Nanobody variants against a Chitinophaga acyl carrier protein

Target, the acyl carrier protein from Chitinophaga sp.: MSDINTFRKNFVGIFPKEPANLTNDTIFRSIPEWDSMAALALIAMLDDEYKIEVEIEELKQANTINELYSFVQSKS

Starting nanobody, numbered sequentially along the chain: QVQLQESGGGLVQAGGSLRLSCAASGGTSSIKAMGWFRQAPGKEREFVAASKVSGDSTYYADSVRGRFTISRDNAKNTVYLEMNSLKPEDTAVYYCAAIRGRPYYILYPSGIDFWGQGTQVTVSS

Predicted complex (target, then binder):
């Protein structure tokens, strides 16, 4: 399992225009860069980088990078 | 050089079906994902569907989920798009796309390393 700083870089990398000033506690669905493709890109990134297959419904439990990282750790 | 050749486009009535094919040639061992984008007149090129070369992961835009199916023949380095229940809104030039980088970059036009020439799909009402 990579550390949270690496996880945040991978998360930011799902966006074609990278969001600025994200913290691990930012509510990521509220940022202007979040759109319908972002959810799909997140699922694809988790499959590619962390080898977990998740559904959109499972991801709704996590609203911050911290929460998402904890969710991914629970699936490892 | 990787080259992508699409085929299977054409004219079809609403509710009909088409199957698109895209054969990759050249340095195909470097390809990590293949997929399809489309561009309707006056619109931006948009993601349709993609498949990773390794594993079984496939991805679909919400507008086509449940109607389109992407599949892959690794022996032929070919990806297929089976389009069912076609609507006039599906009318577009369909482009095959491939990437060598991280597979999830297939979801964005800016992440694509190789494009096909495009094949026209026209769905009449």
């Amino acid at each position: 399992m990579s550390d949270i700083n690496t996880f945040r870089k991978n998360f930011v990398g799902i966006f074609p225009k990278e969001p600025a000033n994200l913290t691990n506690d930012t509510i990521f669905r509220s940022i202007p860069e979040w759109d319908s493709m972002a959810a799909l890109a997140l699922i694809a990134m988790l499959d590619d980088e962390y080898k977990i297959e998740v559904e959109i419904e499972e991801l709704k439990q996590a609203n911050t990078i911290n929460e998402l990282y904890s969710f991914v750790q629970s699936k490892s | 050089q990787v080259q992508l050749q699409e085929s299977g486009g054409g004219l079809v009535q609403a509710g009909g079906s088409l199957r698109l094919s895209c054969a990759a040639s050249g340095g195909t061992s470097s390809i990590k994902a293949m997929g399809w984008f489309r561009q309707a007149p006056g619109k931006e090129r948009e993601f349709v569907a993609a498949s990773k070369v390794s594993g079984d992961s496939t991805y679909y835009a919400d507008s086509v989920r449940g109607r389109f199916t992407i599949s892959r023949d690794n022996a032929k380095n070919t990806v297929y798009l089976e389009m069912n229940s076609l609507k006039p809104e599906d009318t577009a030039v369909y482009y095959c796309a491939a990437i060598r980088g991280r597979p999830y970059y297939i979801l964005y036009p800016s992440g694509i390393d190789f494009w096909g020439q495009g094949t026209q799909v026209t769905v009449s009402s």

All structures and binding effects described here were computed, and none were measured.

1. P103S/Y104S altered CDR3 of the starting design, which served as the first reference. P103 had rested on the target's D48, and Y104 on its I14, A44, M45, D48 and E49. The variant was predicted to leave binding about level, so the reference stayed. S103 still met D48, S104 reached only A41, and the binder's Y108 traded a hydrogen bond to the target's I14 backbone for contact with M37. The contacts did not explain why losing the ring cost so little.

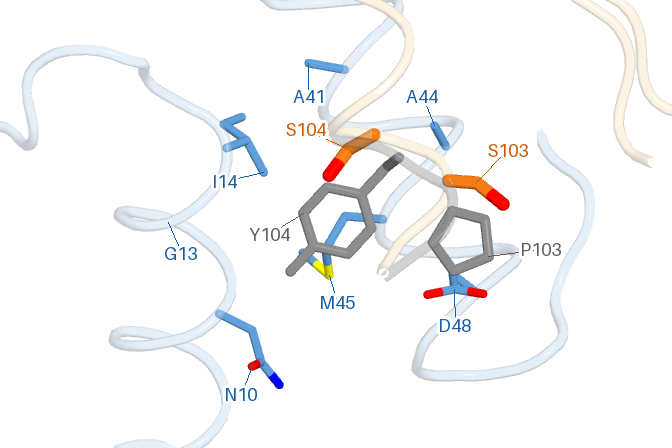
P103S/Y104S near target I14, A41, A44 and D48, with old side chains gray, new ones orange and target residues blue. Here and below, any dashes link polar atoms that lie close in one sampled model; the description keeps to bonds found in a majority of the models.

2. Y59K/Y104V replaced that CDR3 tyrosine and one in CDR2, Y59, which had lain against target L40 and A44 and hydrogen-bonded to D47. The pair was predicted to diminish binding and was dropped. No reliable pose emerged. Since position 104 had tolerated serine, suspicion fell on Y59K, though it was not tested alone.

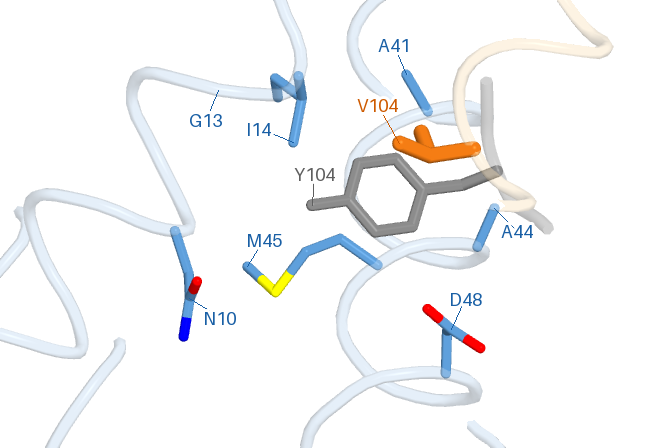
Y104V near target I14, A44, M45 and D48.

3. Y104L/L107D changed Y104 together with L107, which had sat on the target's M37, L40 and A41. A large drop in binding was predicted, and the reference stood. The complex could not be modelled with confidence. A carboxylate on that nonpolar patch would plausibly be costly, but the leucine at 104 may have contributed.

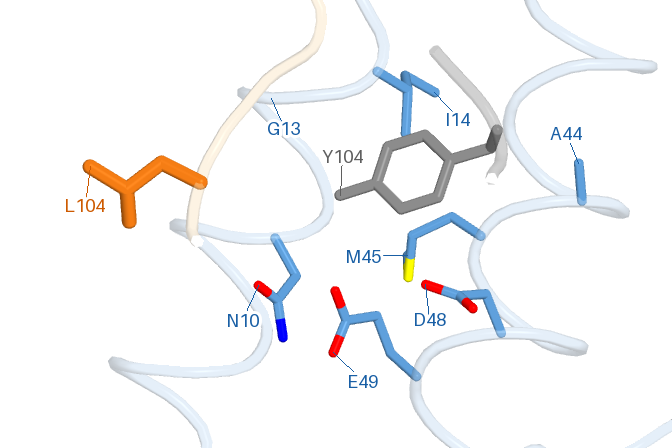
Y104L, laid onto the earlier design's pose, near target I14, A44, M45 and D48.

4. Y59L/Y108L put leucine in place of both Y59, on target L40, A44 and D47, and CDR3's Y108, which had touched P16 and A41 and hydrogen-bonded to the I14 backbone. This was predicted to diminish binding and was not kept. The pose was uncertain. Leucine offers neither a flat ring nor a hydroxyl, which could have mattered at either site.

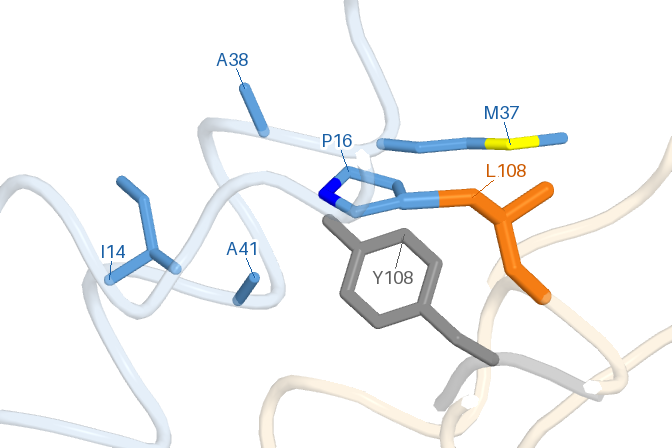
Y108L near target I14, P16, M37 and A41.

5. S57R replaced a CDR2 serine that had hydrogen-bonded to target D47. It was predicted to boost binding and became the reference. R57 formed a salt bridge with the target's E55 and a hydrogen bond to the V54 backbone. A long, positive side chain apparently suited this acidic loop, which serine had not reached.

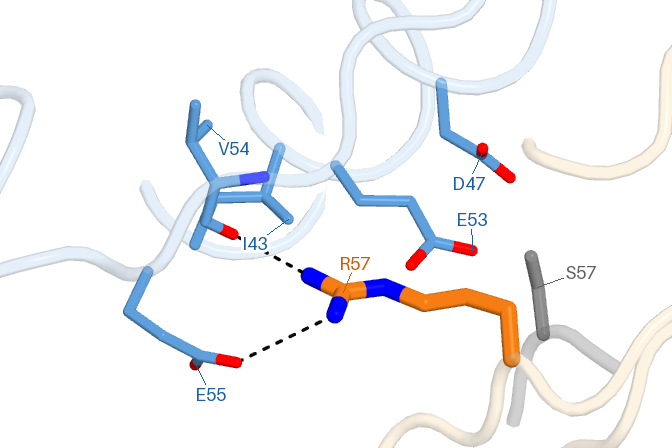
S57R near target D47, V54 and E55.

6. R57N/Y59R exchanged the arginine bound to target V54 and E55, along with Y59, then contacting A44 and D47. The variant was predicted to diminish binding sharply and was discarded. It gave no trustworthy pose. An arginine two positions along evidently could not make up for losing both the loop contact and the ring.

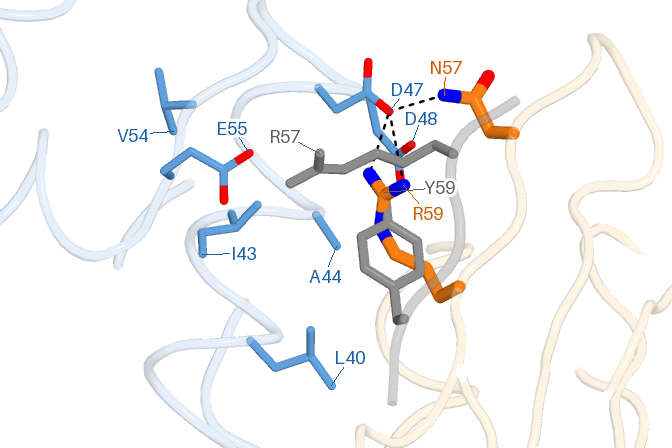
R57N/Y59R near target A44, D47, V54 and E55.

7. Y108D replaced only the tyrosine beside the target's I14, P16 and A41. Weaker binding was predicted, so Y108 stayed. No dependable pose was found. As with leucine earlier, the ring and hydroxyl were gone, suggesting that tyrosine's shape or hydrogen bond was useful here.

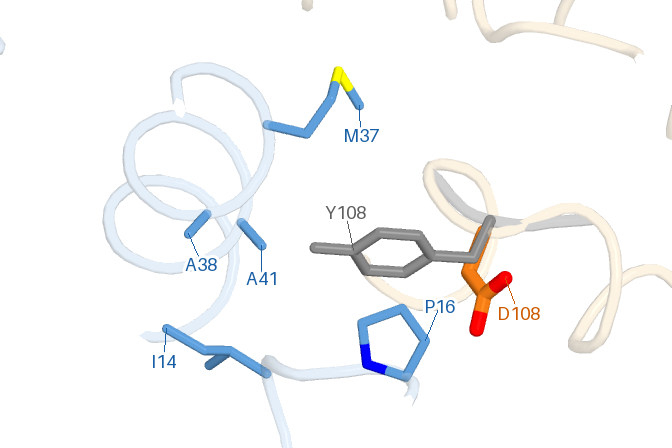
Y108D near target I14, P16, M37 and A41.

8. R57N alone replaced the side chain that reached target V54 and E55. It was predicted to diminish binding and was set aside. Its placement was unresolved, but short, neutral asparagine could not have kept the salt bridge. The loss was smaller than with R57N/Y59R, implying that Y59R had carried its own cost.

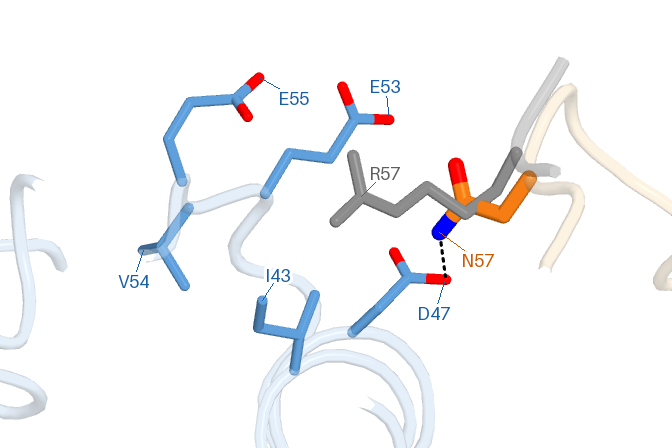
R57N near target D47, V54 and E55.

9. R102D/L107V changed a CDR3 arginine salt-bridged to target E49 and the leucine on M37, L40 and A41. Together they were predicted to diminish binding, leaving the reference in place. V107 kept all three partners, whereas D102 sat close to the target's negative D48 and E49. Repulsion was the likelier cause, and new contacts elsewhere, including a hydrogen bond from binder Y105 to the target's G13 backbone, did not offset the loss.

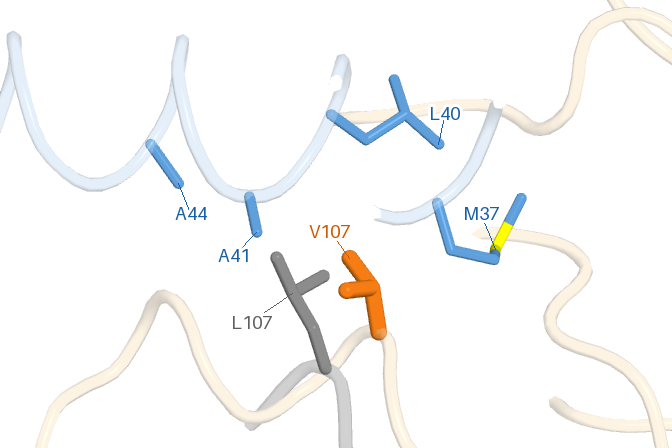
L107V near target M37, L40 and A41.

10. R102N/Y104W replaced the same partner of target E49, plus Y104, which in this reference lay on A44, M45 and D48. The prediction was for diminished binding, and neither replacement was retained. The pose remained in doubt. Both losing variants at 102 had removed its positive charge, although tryptophan's bulk might also have interfered here.

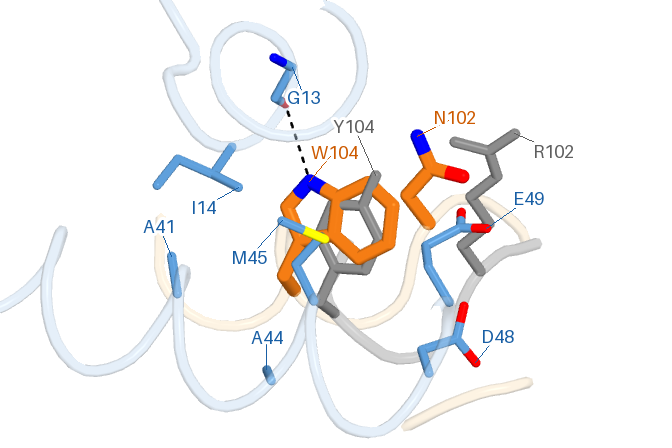
R102N/Y104W near target A44, M45, D48 and E49.

11. P103I/G111R altered the proline on target D48 and a CDR3 glycine with no stable target contact. The variant was predicted to boost binding greatly and became the reference. I103 still touched D48 and added a backbone hydrogen bond to it, plausibly using the amide hydrogen that proline lacks. R111 hydrogen-bonded to the target's G13 and F15 backbone, while binder Y104 shifted from D48 toward I14 and A41. Serine at 103 had brought no gain alongside Y104S, so removing proline may not suffice, and the credit could not be divided.

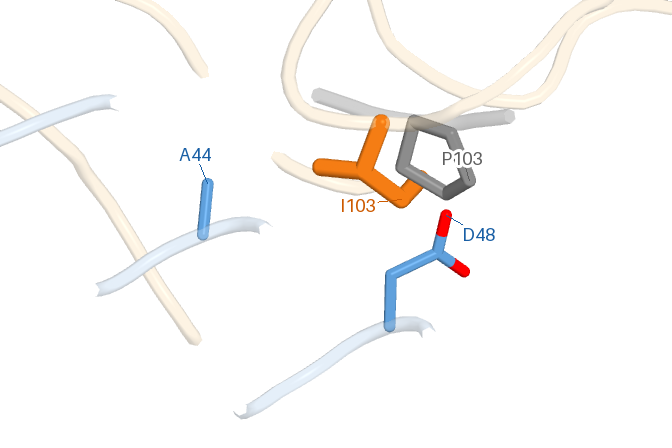
P103I near target A44 and D48.

12. K52R/Y104R replaced a CDR2 lysine salt-bridged to target D47 and the tyrosine now on I14, A41, A44 and M45. This pair was predicted to boost binding and was carried forward. R52 bridged both D47 and E53. R104 lay against I14 and A44, formed salt bridges with D48 and E49, and made a backbone hydrogen bond to D48. Binder Y59 gained contact with target I43, while R111 lost its bond to G13. Fuller pairing with the acidic residues probably explained the gain, through either arginine or both.

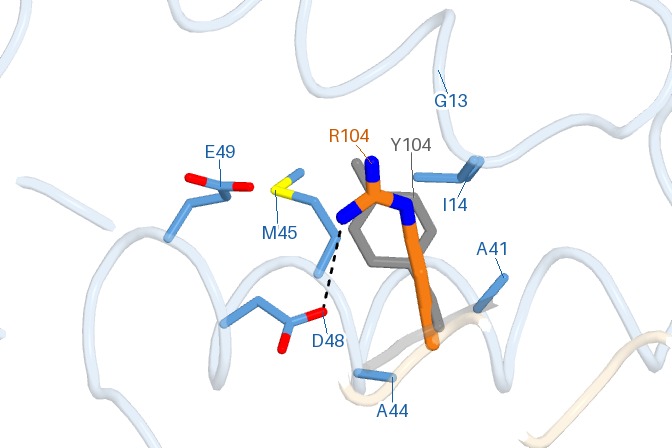
Y104R near target I14, A44, D48 and E49.

13. L107T/Y108G changed the neighbors covering the target's M37, L40, A41, I14 and P16. Binding was predicted to fall steeply, and the reference was kept. T107 only grazed the leucine's former partners, and G108 made no lasting contact. Uncovering this largely nonpolar surface was the probable cause.

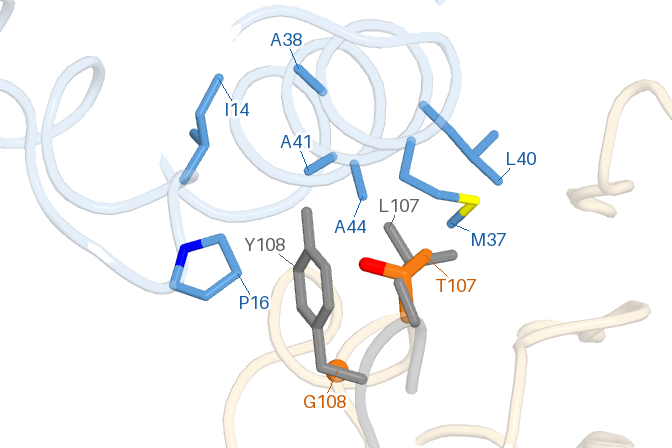
L107T/Y108G near target P16, M37, L40 and A41.

14. I103A/R104N replaced the two residues with backbone hydrogen bonds to target D48, R104 also bridging D48 and E49. The variant was predicted to diminish binding markedly and was rejected. A103 merely touched D48, and N104 only A41. Binder R52 swung from target E53 to D48, apparently a poor substitute for the lost hydrogen bonds and salt bridges.

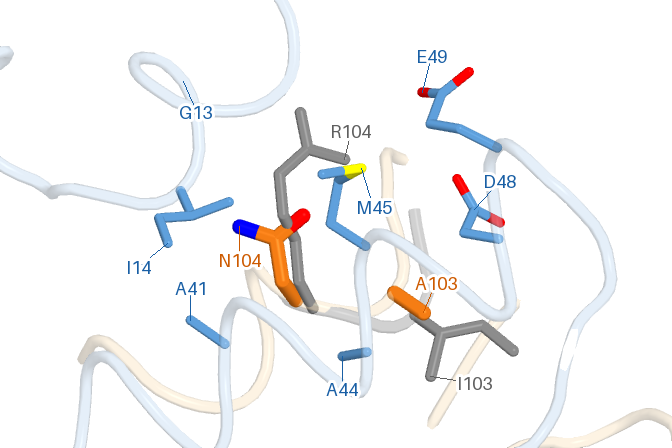
I103A/R104N near target A41, D48 and E49.

15. R57K/I99V made conservative replacements of the arginine on target V54 and E55 and a CDR3 isoleucine without steady target contact. It was predicted to boost binding and became the reference. K57 kept both interactions, and V99 stayed off the target. The binder's R102 and I103 gained packing on target E49 and D47 respectively, while Y59 lost its hydrogen bond to D47. These small shifts did not clearly account for the gain.

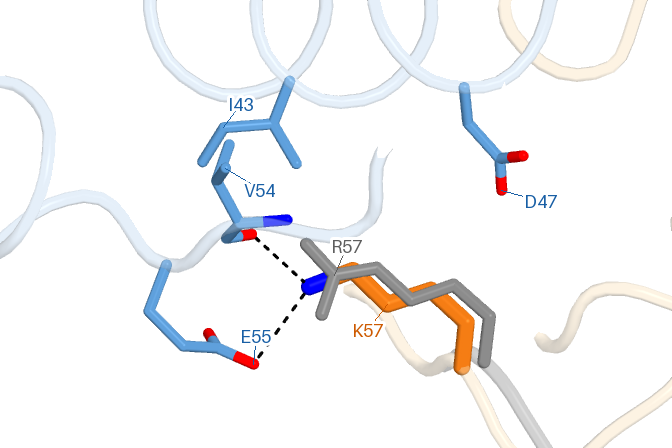
R57K near target D47, V54 and E55.

16. R52A/Y59W replaced the arginine bridging target D47 and E53 and the tyrosine on L40, I43 and A44. It was predicted to diminish binding severely and was not adopted. A52 made no consistent contact, W59 kept only L40 and A44, and binder K57 lost its hold on V54 and E55. CDR2 seemed to have lost its charge pairing altogether, though either replacement could have displaced K57.

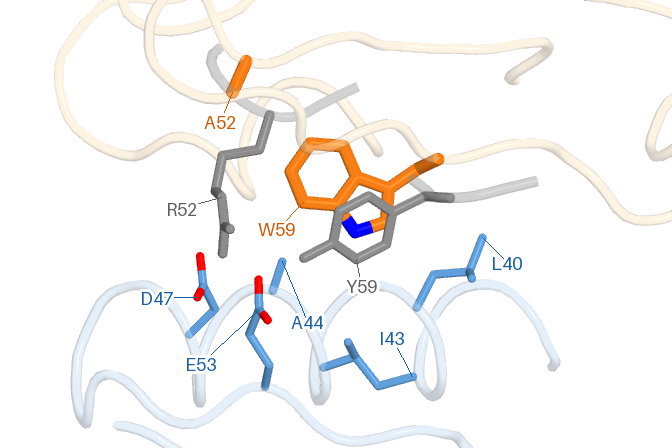
R52A/Y59W near target L40, A44, D47 and E53.

The best design was variant 15, carrying K52R/S57K/I99V/P103I/Y104R/G111R. Its interface was confidently modelled, and it was predicted to bind far better than the start.

Final nanobody: QVQLQESGGGLVQAGGSLRLSCAASGGTSSIKAMGWFRQAPGKEREFVAASRVSGDKTYYADSVRGRFTISRDNAKNTVYLEMNSLKPEDTAVYYCAAVRGRIRYILYPSRIDFWGQGTQVTVSS

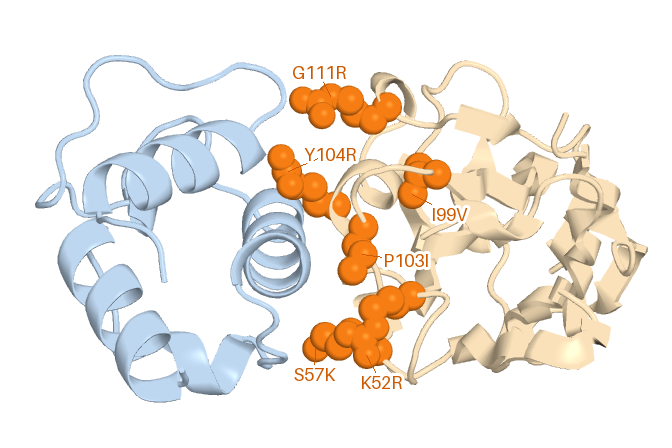
The final complex, with the target pale blue, the binder pale orange and side chains differing from the start as orange spheres.

The predictions favored long, positive side chains facing the target's acidic stretch: binder R52 on D47 and E53, lysine or arginine at 57 on E55, R102 on E49, and R104 on D48 and E49, with I103 adding a backbone hydrogen bond to D48. R111 arrived with the largest gain but held no steady contact in the final model, so its role remained uncertain. The target's nonpolar surface favored hydrophobic and aromatic cover: framework F47 on M37 and L40, Y59 on L40, I43 and A44, L107 on M37, L40 and A41, and Y108 on P16, M37 and A41. The predictions argued against acidic residues at 102, 107 or 108, short neutral ones at 52 or 57, and giving up either tyrosine, though most of that evidence came from paired replacements.